# Stepwise replacements in an antibody Fv against a TraR/DksA zinc finger protein

The target was the TraR/DksA C4-type zinc finger protein from Candidatus Daviesbacteria.

Target sequence: MDQQPSSGDPLNTLEKNLVTQLSQVKKQLEKLEHNDLLEQETLPEVIELGSFAWEADVRSGNQAVKANLMRIYLKIKDCLIKLKKGTYGLCEKCHKNISLERLAVLPTASTCAVCF

Starting Fv, with heavy (HC) and light (LC) chains each numbered sequentially: VH: EVQLLESGGGLVQPGGSLRLSCAASGFTLIDHVINWVRQAPGKGLEWVSSINLRLGRTYYADSLKGRFTISRDNSKNTLYLQMNSLRAEDTAVYYCARATQQGLEIWGQGTLVTVSS VL: QSVLTQPPSASGTPGQRVTISCTGTSSLILDIDDVSWYQQLPGTAPKLLIYGSTYRPSGVPNRFSGSKSGTSASLAISGLRSEDFADYYCGTSDVLRLAEVFGGGTRLEIK

Predicted starting complex, target first:
């Protein structure tokens, strides 16, 4: 008996939202990489000891923001892969279902509350 | 032994339709993700579509949406790729392949579709 | 606009080592994750050679290895043999487009 996918599947809405969020995070990461290149090219023009210390602090802050955005990007990407593979909502450690309550609050959760 | 067998290829005129089959043996299709991948003569691999049978979800290459649809017959352990409004650029060998955590691990032998006037 | 780029050909002599690259574009600089490699011998269906960027399925000789760095992945084949004459494809998921993507393929010649 032929079966067609349901158009009203709640996972369709989650998938679309995650794609949108992934695109937004990717654009922010690309913006930070571009700004790093521009700041690196312009900041050496200022030749004072304090100017070099300030440049190091700015770069450290950008790297921390970039690292956090990368973490978020990778979590969303992993979730989308799991949706396609059919493993979304399964704990990576124990392979049991992650509770609906936990997924409602944290849709990208990869482990259940017990294995967290 | 786990196998996939494609069938239904052949010669068809532009604008025509064709239905390919992907029959599974040694495992039950409902528990798996199956992909259609095609390869034009002398060209590389091109993903066509996927069906996540456990979730009942389908995915298609953007350029093919609206012309190709996946369906299934669980009693025959068979997937179908319905191809409509065929064009010369759809000429290819069409493979079905079972996805696992390790990628596309099990492939059929392919079936040739030729779209020509 | 995201594609995986492979060199169209590569060559080596028996016993040598060859490396085939698979590179995402700058628009995909963050999109390459787990990469699979497929070997297609002449006239046959593709065969999975590497998954998860670095792992070999059972039955694949250890002279095949995979690696990933940044937006690039590589397949290395050491101890080249005449039976390694094939087309090699990398593949990954393009999650923004909800699609699977293959590289254009690399024809490996053994001289």
């Amino acid at each position: 008996m032929d079966q067609q996918p349901s158009s009203g599947d709640p996972l369709n809405t989650l998938e679309k939202n995650l794609v949108t969020q992934l695109s937004q995070v990717k654009k922010q990461l690309e913006k930070l990489e571009h700004n790093d290149l521009l700041e690196q090219e312009t900041l050496p023009e200022v030749i004072e000891l304090g100017s070099f210390a300030w440049e190091a602090d700015v770069r450290s802050g950008n790297q921390a923001v970039k690292a956090n955005l990368m973490r978020i990007y990778l979590k969303i990407k992993d979730c989308l892969i799991k949706l396609k593979k059919g493993t979304y909502g399964l704990c990576e450690k124990c392979h049991k279902n992650i509770s609906l309550e936990r997924l409602a609050v944290l849709p990208t959760a990869s482990t259940c509350a017990v294995c967290f | 032994e786990v196998q996939l067998l494609e069938s239904g290829g052949g010669l068809v005129q532009p604008g025509g339709s064709l239905r390919l089959s992907c029959a599974a043996s040694g495992f039950t299709l409902i528990d798996h993700v199956i992909n259609w991948v095609r390869q034009a003569p002398g060209k590389g691999l091109e993903w066509v579509s996927s069906i996540n049978l456990r979730l009942g979800r389908t995915y298609y290459a953007d350029s093919l949406k609206g012309r190709f649809t996946i369906s299934r017959d669980n009693s025959k352990n068979t997937l179908y790729l319905q191809m409509n409004s065929l064009r010369a650029e759809d000429t290819a060998v069409y493979y079905c392949a079972r996805a696992t955590q390790q990628g596309l691990e099990i492939w059929g032998q392919g079936t040739l579709v030729t779209v020509s006037s | 606009q995201s594609v995986l780029t492979q060199p169209p050909s590569a060559s080596g002599t028996p016993g040598q080592r060859v490396t085939i690259s698979c590179t995402g574009t700058s628009s995909l600089i963050l999109d390459i994750d787990d990469v699979s490699w497929y070997q297609q011998l002449p006239g046959t269906a593709p065969k999975l050679l590497i998954y998860g960027s670095t792992y070999r399925p059972s039955g694949v000789p250890n002279r095949f290895s995979g690696s990933k760095s940044g937006t690039s992945a590589s397949l290395a084949i050491s101890g080249l043999r005449s039976e390694d004459f094939a087309d090699y494809y990398c593949g990954t998921s393009d999650v923004l487009r909800l699609a699977e993507v293959f590289g254009g393929g690399t024809r490996l010649e053994i001289k």

All structures and binding effects described here were computed, and would need experiments to confirm them.

## Step 1. LC D33G

LC Asp33, in CDR-L1, lay against target Lys77. Its replacement with glycine ranked about level with the starting design, which remained the baseline. Gly33 only grazed the lysine, and the LC Leu30 backbone lost its hydrogen bond to it, suggesting that neither contact contributed much.

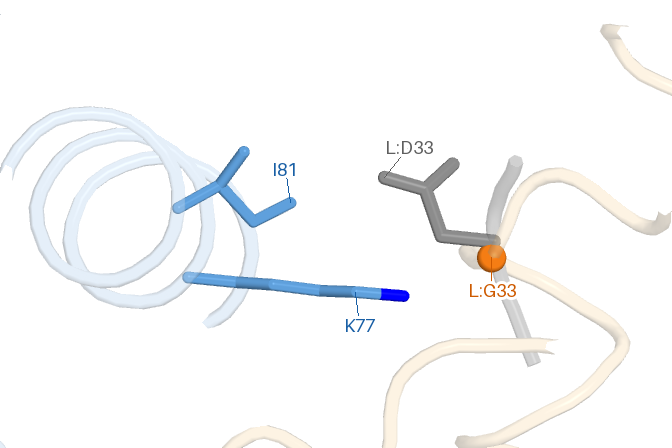
LC D33G near target Lys77 and Ile81, with the old residue gray, the new one orange and target residues blue. Dashes in these pictures mark polar contacts in a single prediction; the text follows the consensus of the predictions, so the two can differ.

## Step 2. LC L96Y

LC Leu96, in CDR-L3, rested on the target helix at Leu22 and Ser23. Tyrosine here ranked worse than the baseline. It kept both contacts, reached target Lys26 and hydrogen-bonded to target Tyr73, but LC Asp31 lost its salt bridge to that lysine. This disturbance may have outweighed the gains.

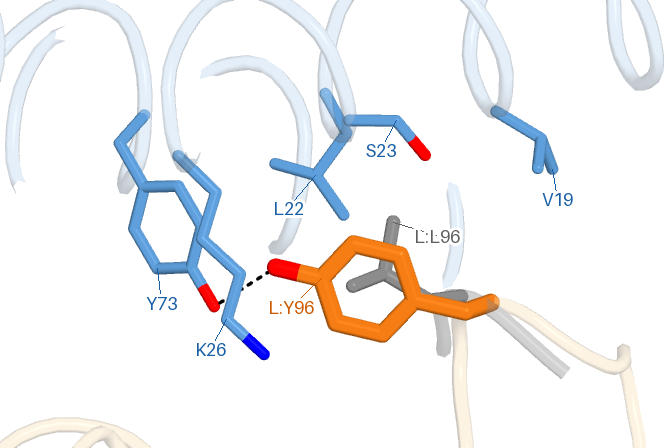
LC L96Y with target Leu22, Ser23, Lys26 and Tyr73.

## Step 3. LC L98I

Isoleucine replaced LC Leu98, a CDR-L3 residue touching target Glu15 and Val19. The change was predicted to impair binding severely. No reliable bound structure emerged, but branching closer to the backbone may have fitted poorly against the helix, even at unchanged side-chain size.

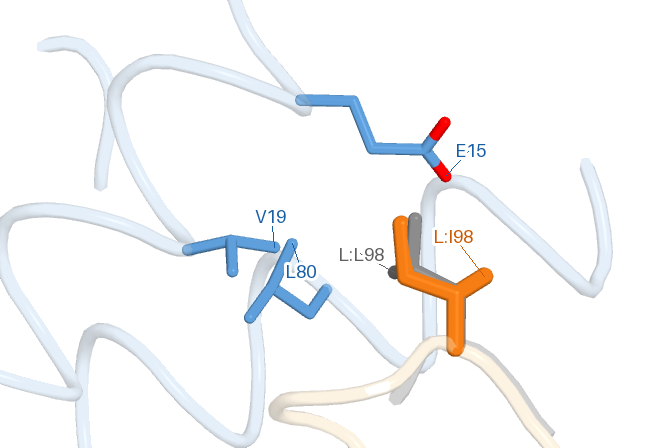
LC L98I with target Glu15, Val19 and Leu80.

## Step 4. LC I29Y and LC E100Q

LC Ile29 in CDR-L1 had no consistent target contact, whereas LC Glu100 in CDR-L3 formed a salt bridge with target Lys84. The tyrosine and glutamine pair ranked far worse and could not be placed confidently on the target. Losing the negative charge was a plausible cause, although the tyrosine could also have contributed.

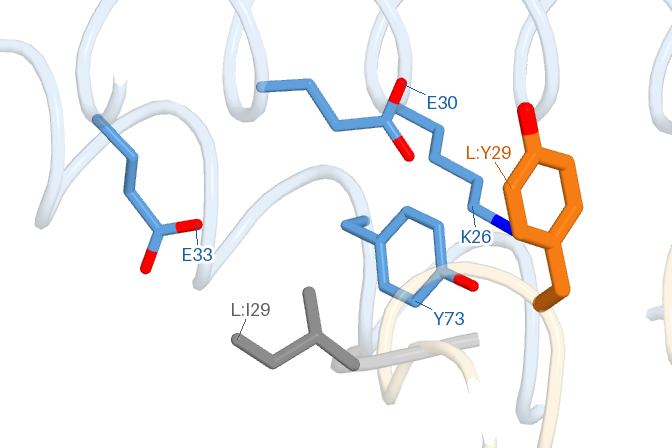
LC I29Y, overlaid on the baseline pose, with target Lys26, Glu30, Glu33 and Tyr73.

## Step 5. LC S26N and LC E100R

Asparagine replaced LC Ser26, a CDR-L1 residue without a lasting contact, and arginine replaced LC Glu100, the partner of target Lys84. The variant underperformed heavily in silico, and its binding geometry was uncertain. Arginine probably repelled the lysine, though neither replacement of LC Glu100 had been tested alone.

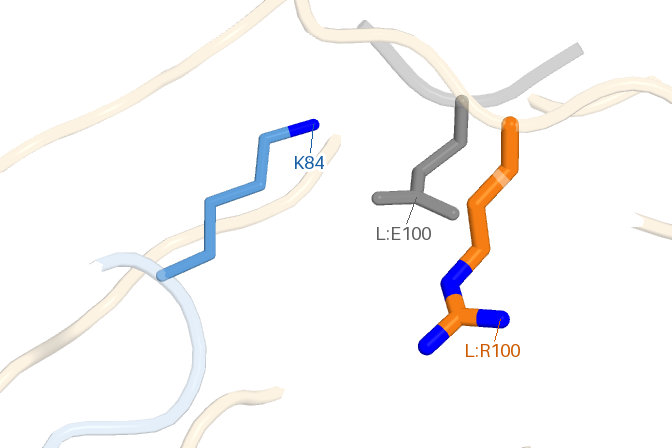
LC E100R with target Lys84.

## Step 6. LC L98F

LC Leu98, against target Glu15 and Val19, was next changed to phenylalanine. This ranked worse. Phe98 retained both contacts and added packing and a backbone hydrogen bond with target Lys84, but the Fv shifted. LC Glu100 lost its packing against that lysine, and LC Leu30 its backbone bond to target Lys77. Together with step 3, this suggested a site suited to leucine's particular shape.

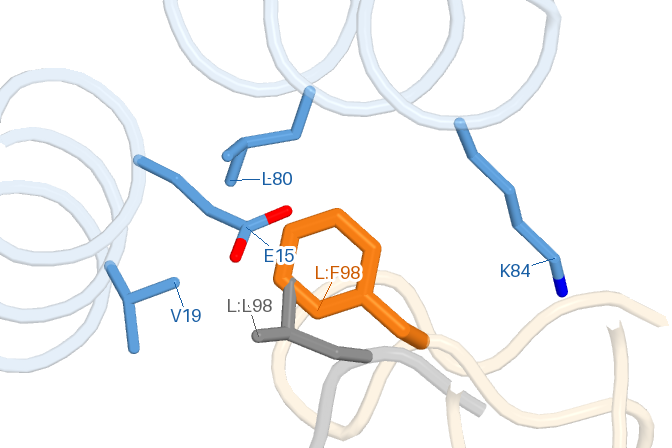
LC L98F with target Glu15, Val19, Leu80 and Lys84.

## Step 7. LC D31R and LC D33V

In CDR-L1, LC Asp31 formed a salt bridge with target Lys26 and a hydrogen bond with target Tyr73, while LC Asp33 touched target Lys77. Replacing them with arginine and valine was predicted to impair binding greatly, and gave no dependable complex. Making the loop more positive beside these lysines was the likely problem, but the replacements' effects could not be separated.

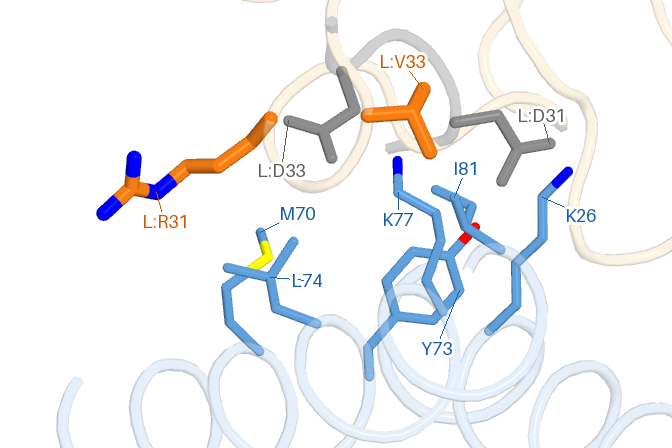
LC D31R and D33V, overlaid on the baseline pose, with target Lys26, Tyr73 and Lys77.

## Step 8. HC T58I and LC V35F

HC Thr58 in CDR-H2 brushed target Pro5, and LC Val35 in CDR-L1 made no regular contact. With isoleucine and phenylalanine in their places, the design ranked better and became the baseline.

HC Ile58 packed against the proline, a reasonable nonpolar match. LC Phe35 still lacked a partner, yet the LC Leu30 and Ile32 backbones gained hydrogen bonds to target Tyr73 and Lys77, respectively. Either replacement might have helped, apparently enough to offset LC Arg97 approaching the like-charged target Lys26.

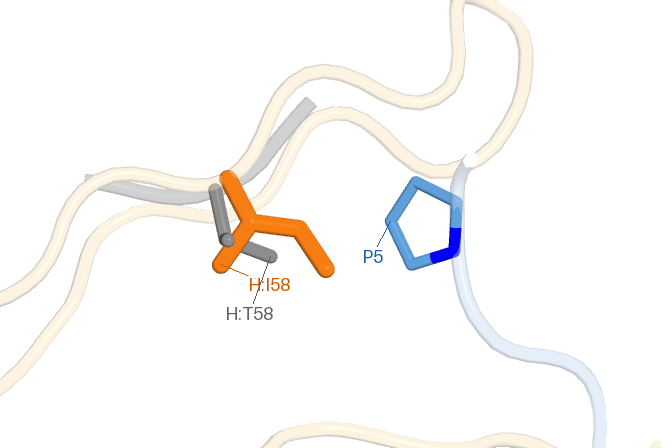
HC T58I with target Pro5.

## Step 9. HC A99D

Aspartate replaced HC Ala99, a CDR-H3 residue with no persistent target contact. It was predicted to improve binding and was carried forward. Asp99 packed against target Lys85 and formed a salt bridge with it, the probable source of the gain. HC Asn52 and Arg54 also gained hydrogen bonds to the target backbone at Gly86 and Thr87.

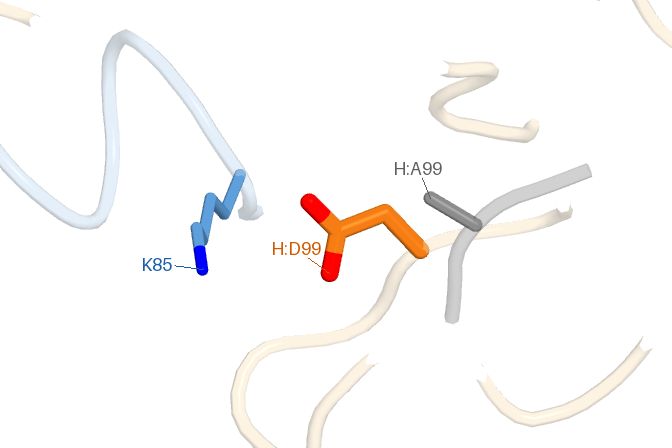
HC A99D with target Lys85.

## Step 10. HC Q101N and LC I29N

HC Gln101 in CDR-H3 leaned on target Ile81, and LC Ile29 skimmed target Lys26. Changing both to asparagine left the ranking essentially unchanged, so the baseline stood. Neither asparagine held a contact, while HC Leu55 gained packing against target Gly86 and Tyr88. The lost contacts were presumably minor or compensated.

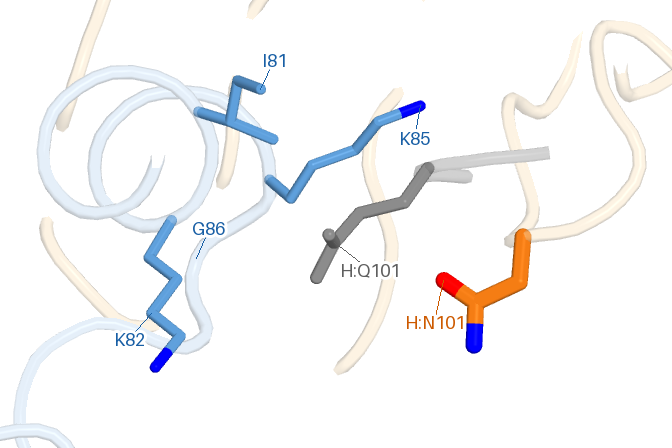
HC Q101N with target Ile81, Lys82, Lys85 and Gly86.

## Step 11. LC D33W

LC Asp33, by now salt-bridged to target Lys77, was replaced with tryptophan. The variant matched the baseline in silico and was not retained. Trp33 scarcely reached the lysine, while LC Leu28 gained contact with target Glu33. Tolerance of both glycine and tryptophan implied that this aspartate was dispensable.

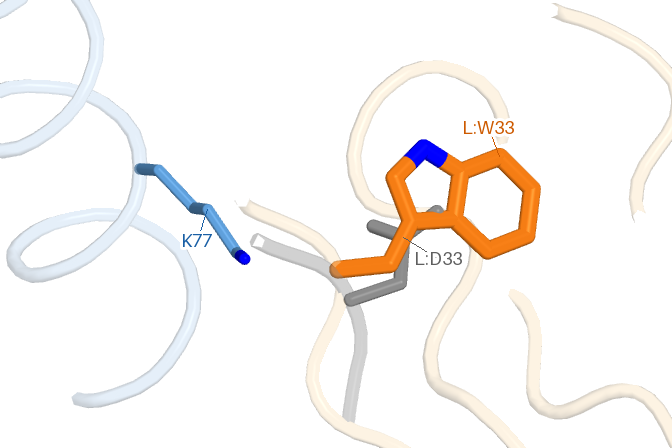
LC D33W with target Lys77.

## Step 12. HC N52S and HC I58V

In CDR-H2, HC Asn52 hydrogen-bonded to the target backbone at Leu83 and Gly86, and HC Ile58 now lightly touched target Gln4. Serine and valine ranked about the same and were not adopted. Both shorter residues largely withdrew, but new hydrogen bonds from HC Ser50 to target Lys84 and HC Arg54 to target Gly86 may have compensated.

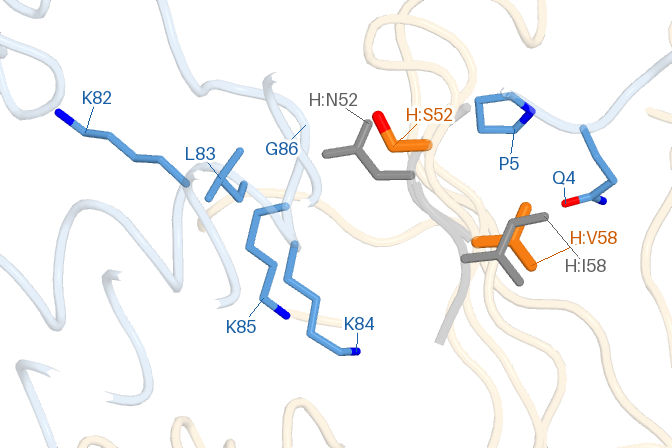
HC N52S and I58V with target Gln4, Pro5, Leu83 and Gly86.

## Step 13. HC R57Y and HC Y59F

HC Arg57 in CDR-H2 formed salt bridges with target Asp9 and Glu15 and contacted target Leu11 and Asn12. HC Tyr59 hydrogen-bonded to the same glutamate and touched target Lys84. Their replacement with tyrosine and phenylalanine ranked far worse.

HC Tyr57 bonded to the target backbone at Leu11 and Asn12, and HC Phe59 preserved the ring's packing. However, the salt bridges and the hydroxyl's bond disappeared, probably leaving the target's acidic patch poorly satisfied.

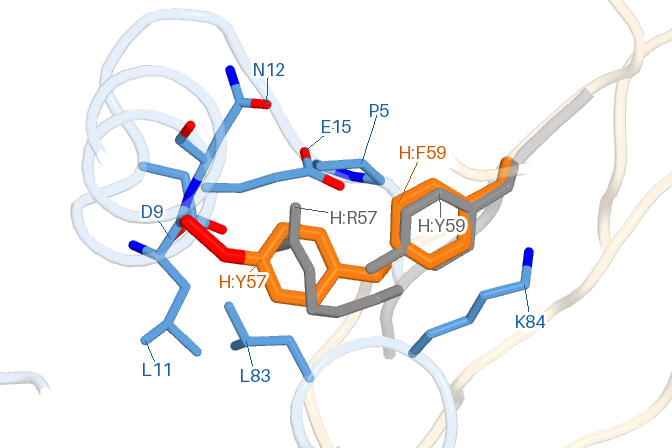
HC R57Y and Y59F with target Asp9, Leu11, Asn12, Glu15 and Lys84.

## Step 14. HC V33A and LC V95M

HC Val33 in CDR-H1 touched target Lys85, while LC Val95 in CDR-L3 sat among target Leu22, Lys77, Leu80 and Ile81. The alanine and methionine pair outperformed the baseline in silico and replaced it.

HC Ala33 kept its contact, and LC Met95 exchanged target Leu22 for Lys84. HC Trp47, Ser50 and Asn52 also engaged that lysine. A smaller residue and a longer, flexible one may together have let the Fv settle around it, though neither was tested alone.

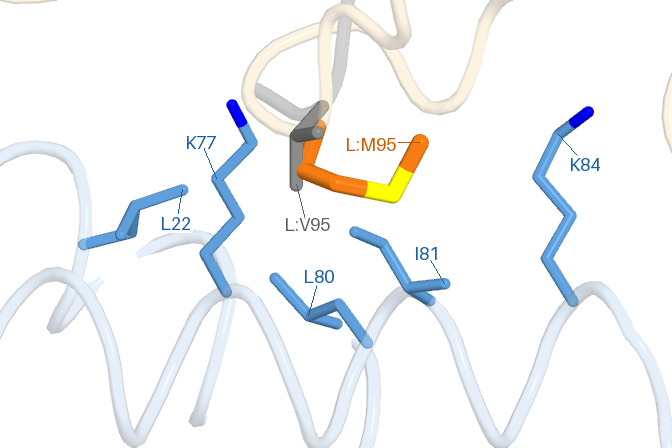
LC V95M with target Leu22, Lys77, Leu80, Ile81 and Lys84.

## Step 15. HC S50A and LC L96Y

HC Ser50 in CDR-H2 hydrogen-bonded to target Lys84, and LC Leu96 lay along target Leu22, Ser23 and Lys26. Alanine and tyrosine left predicted binding about the same, and the baseline was kept. HC Ala50 lost the bond, while LC Tyr96 preserved the packing and CDR-L1 gained contacts with target Lys26 and Tyr73. The contrast with step 2 suggested that tyrosine's cost depended on the surrounding sequence.

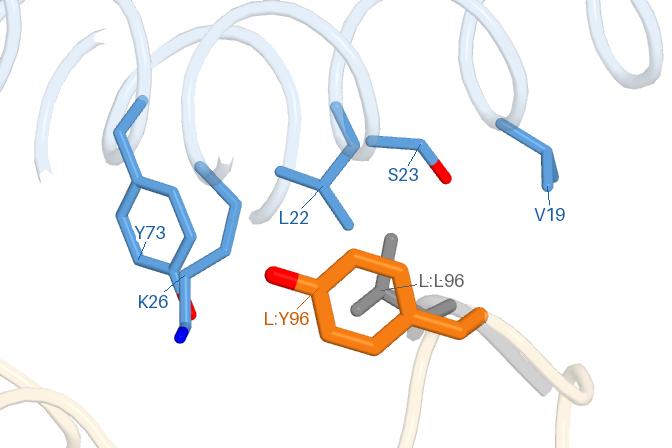
LC L96Y with target Val19, Leu22, Ser23, Lys26 and Tyr73.

## Step 16. HC A33I and HC G56L

Isoleucine replaced HC Ala33, against target Lys85, and leucine replaced HC Gly56, which grazed target Pro5 from CDR-H2. The pair underperformed in silico. Both positions kept their contacts, but HC Trp47 parted from target Lys84, and HC Asn52 lost interactions with target Leu83 and Lys85. Added bulk or the loss of glycine's flexibility may have disturbed the fit.

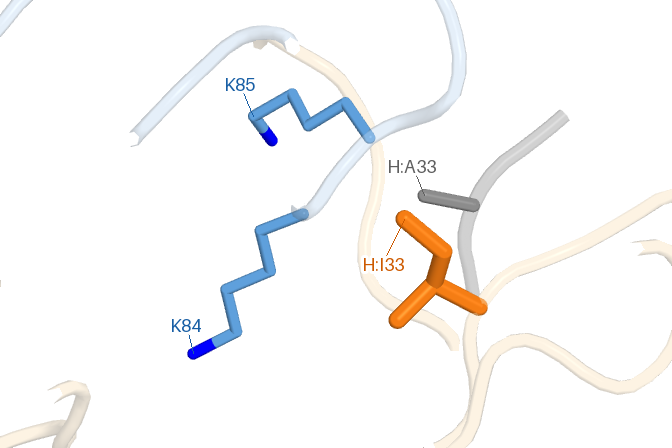
HC A33I with target Lys84 and Lys85.

## Step 17. LC I29V

LC Ile29, in marginal contact with target Lys26 and Tyr73, was shortened to valine. The design ranked alongside the baseline and was not carried forward. Val29 still brushed the lysine, and neighboring CDR-L1 residues gained contacts without evident benefit, consistent with a peripheral position.

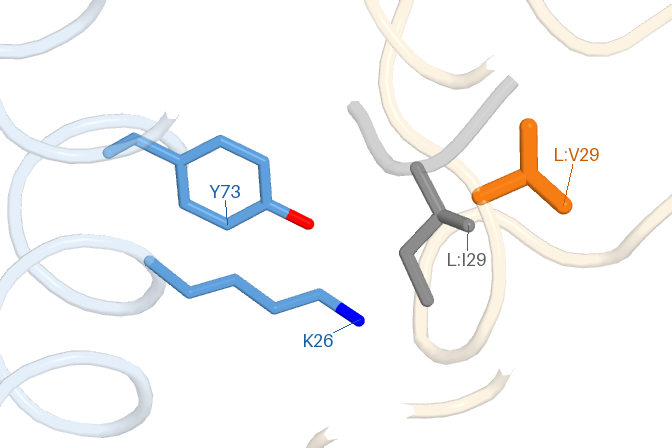
LC I29V with target Lys26 and Tyr73.

## The final design and the target's preferences

The best design came from step 14 and ranked far better than the start. It carried HC V33A, T58I and A99D with LC V35F and V95M, and its interface was predicted with confidence.

Final sequence: VH: EVQLLESGGGLVQPGGSLRLSCAASGFTLIDHAINWVRQAPGKGLEWVSSINLRLGRIYYADSLKGRFTISRDNSKNTLYLQMNSLRAEDTAVYYCARDTQQGLEIWGQGTLVTVSS VL: QSVLTQPPSASGTPGQRVTISCTGTSSLILDIDDFSWYQQLPGTAPKLLIYGSTYRPSGVPNRFSGSKSGTSASLAISGLRSEDFADYYCGTSDMLRLAEVFGGGTRLEIK

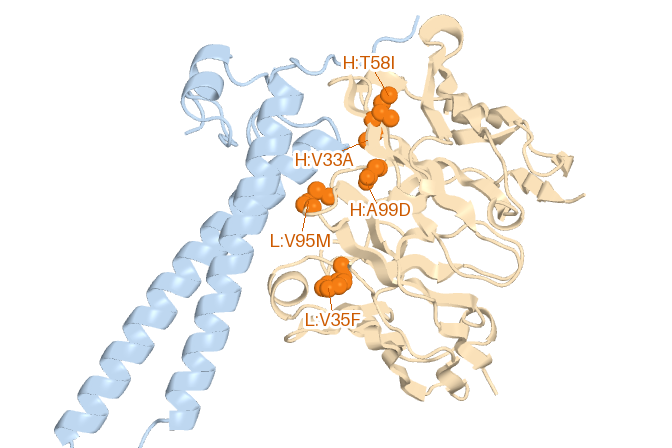
The final complex, with the target pale blue, the Fv pale orange and side chains differing from the start as orange spheres.

The predictions favored complementary charges: HC Asp99 for target Lys85, LC Glu100 for target Lys84, and HC Arg57, supported by the HC Tyr59 hydroxyl, for target Glu15. Of these, only the aspartate's effect was isolated. Against the helices, they favored leucine at LC 98 and, less strictly, LC 96. Paired replacements supported methionine at LC 95 with a small residue at HC 33, and isoleucine at HC 58 with phenylalanine at LC 35.

LC 33 tolerated very different side chains, and LC 29 accepted smaller ones. The predictions argued against isoleucine or phenylalanine at LC 98, enlarging HC 33 and 56 together, removing the polar partners of target Glu15, and making LC 31 or 100 positive beside the target's lysines.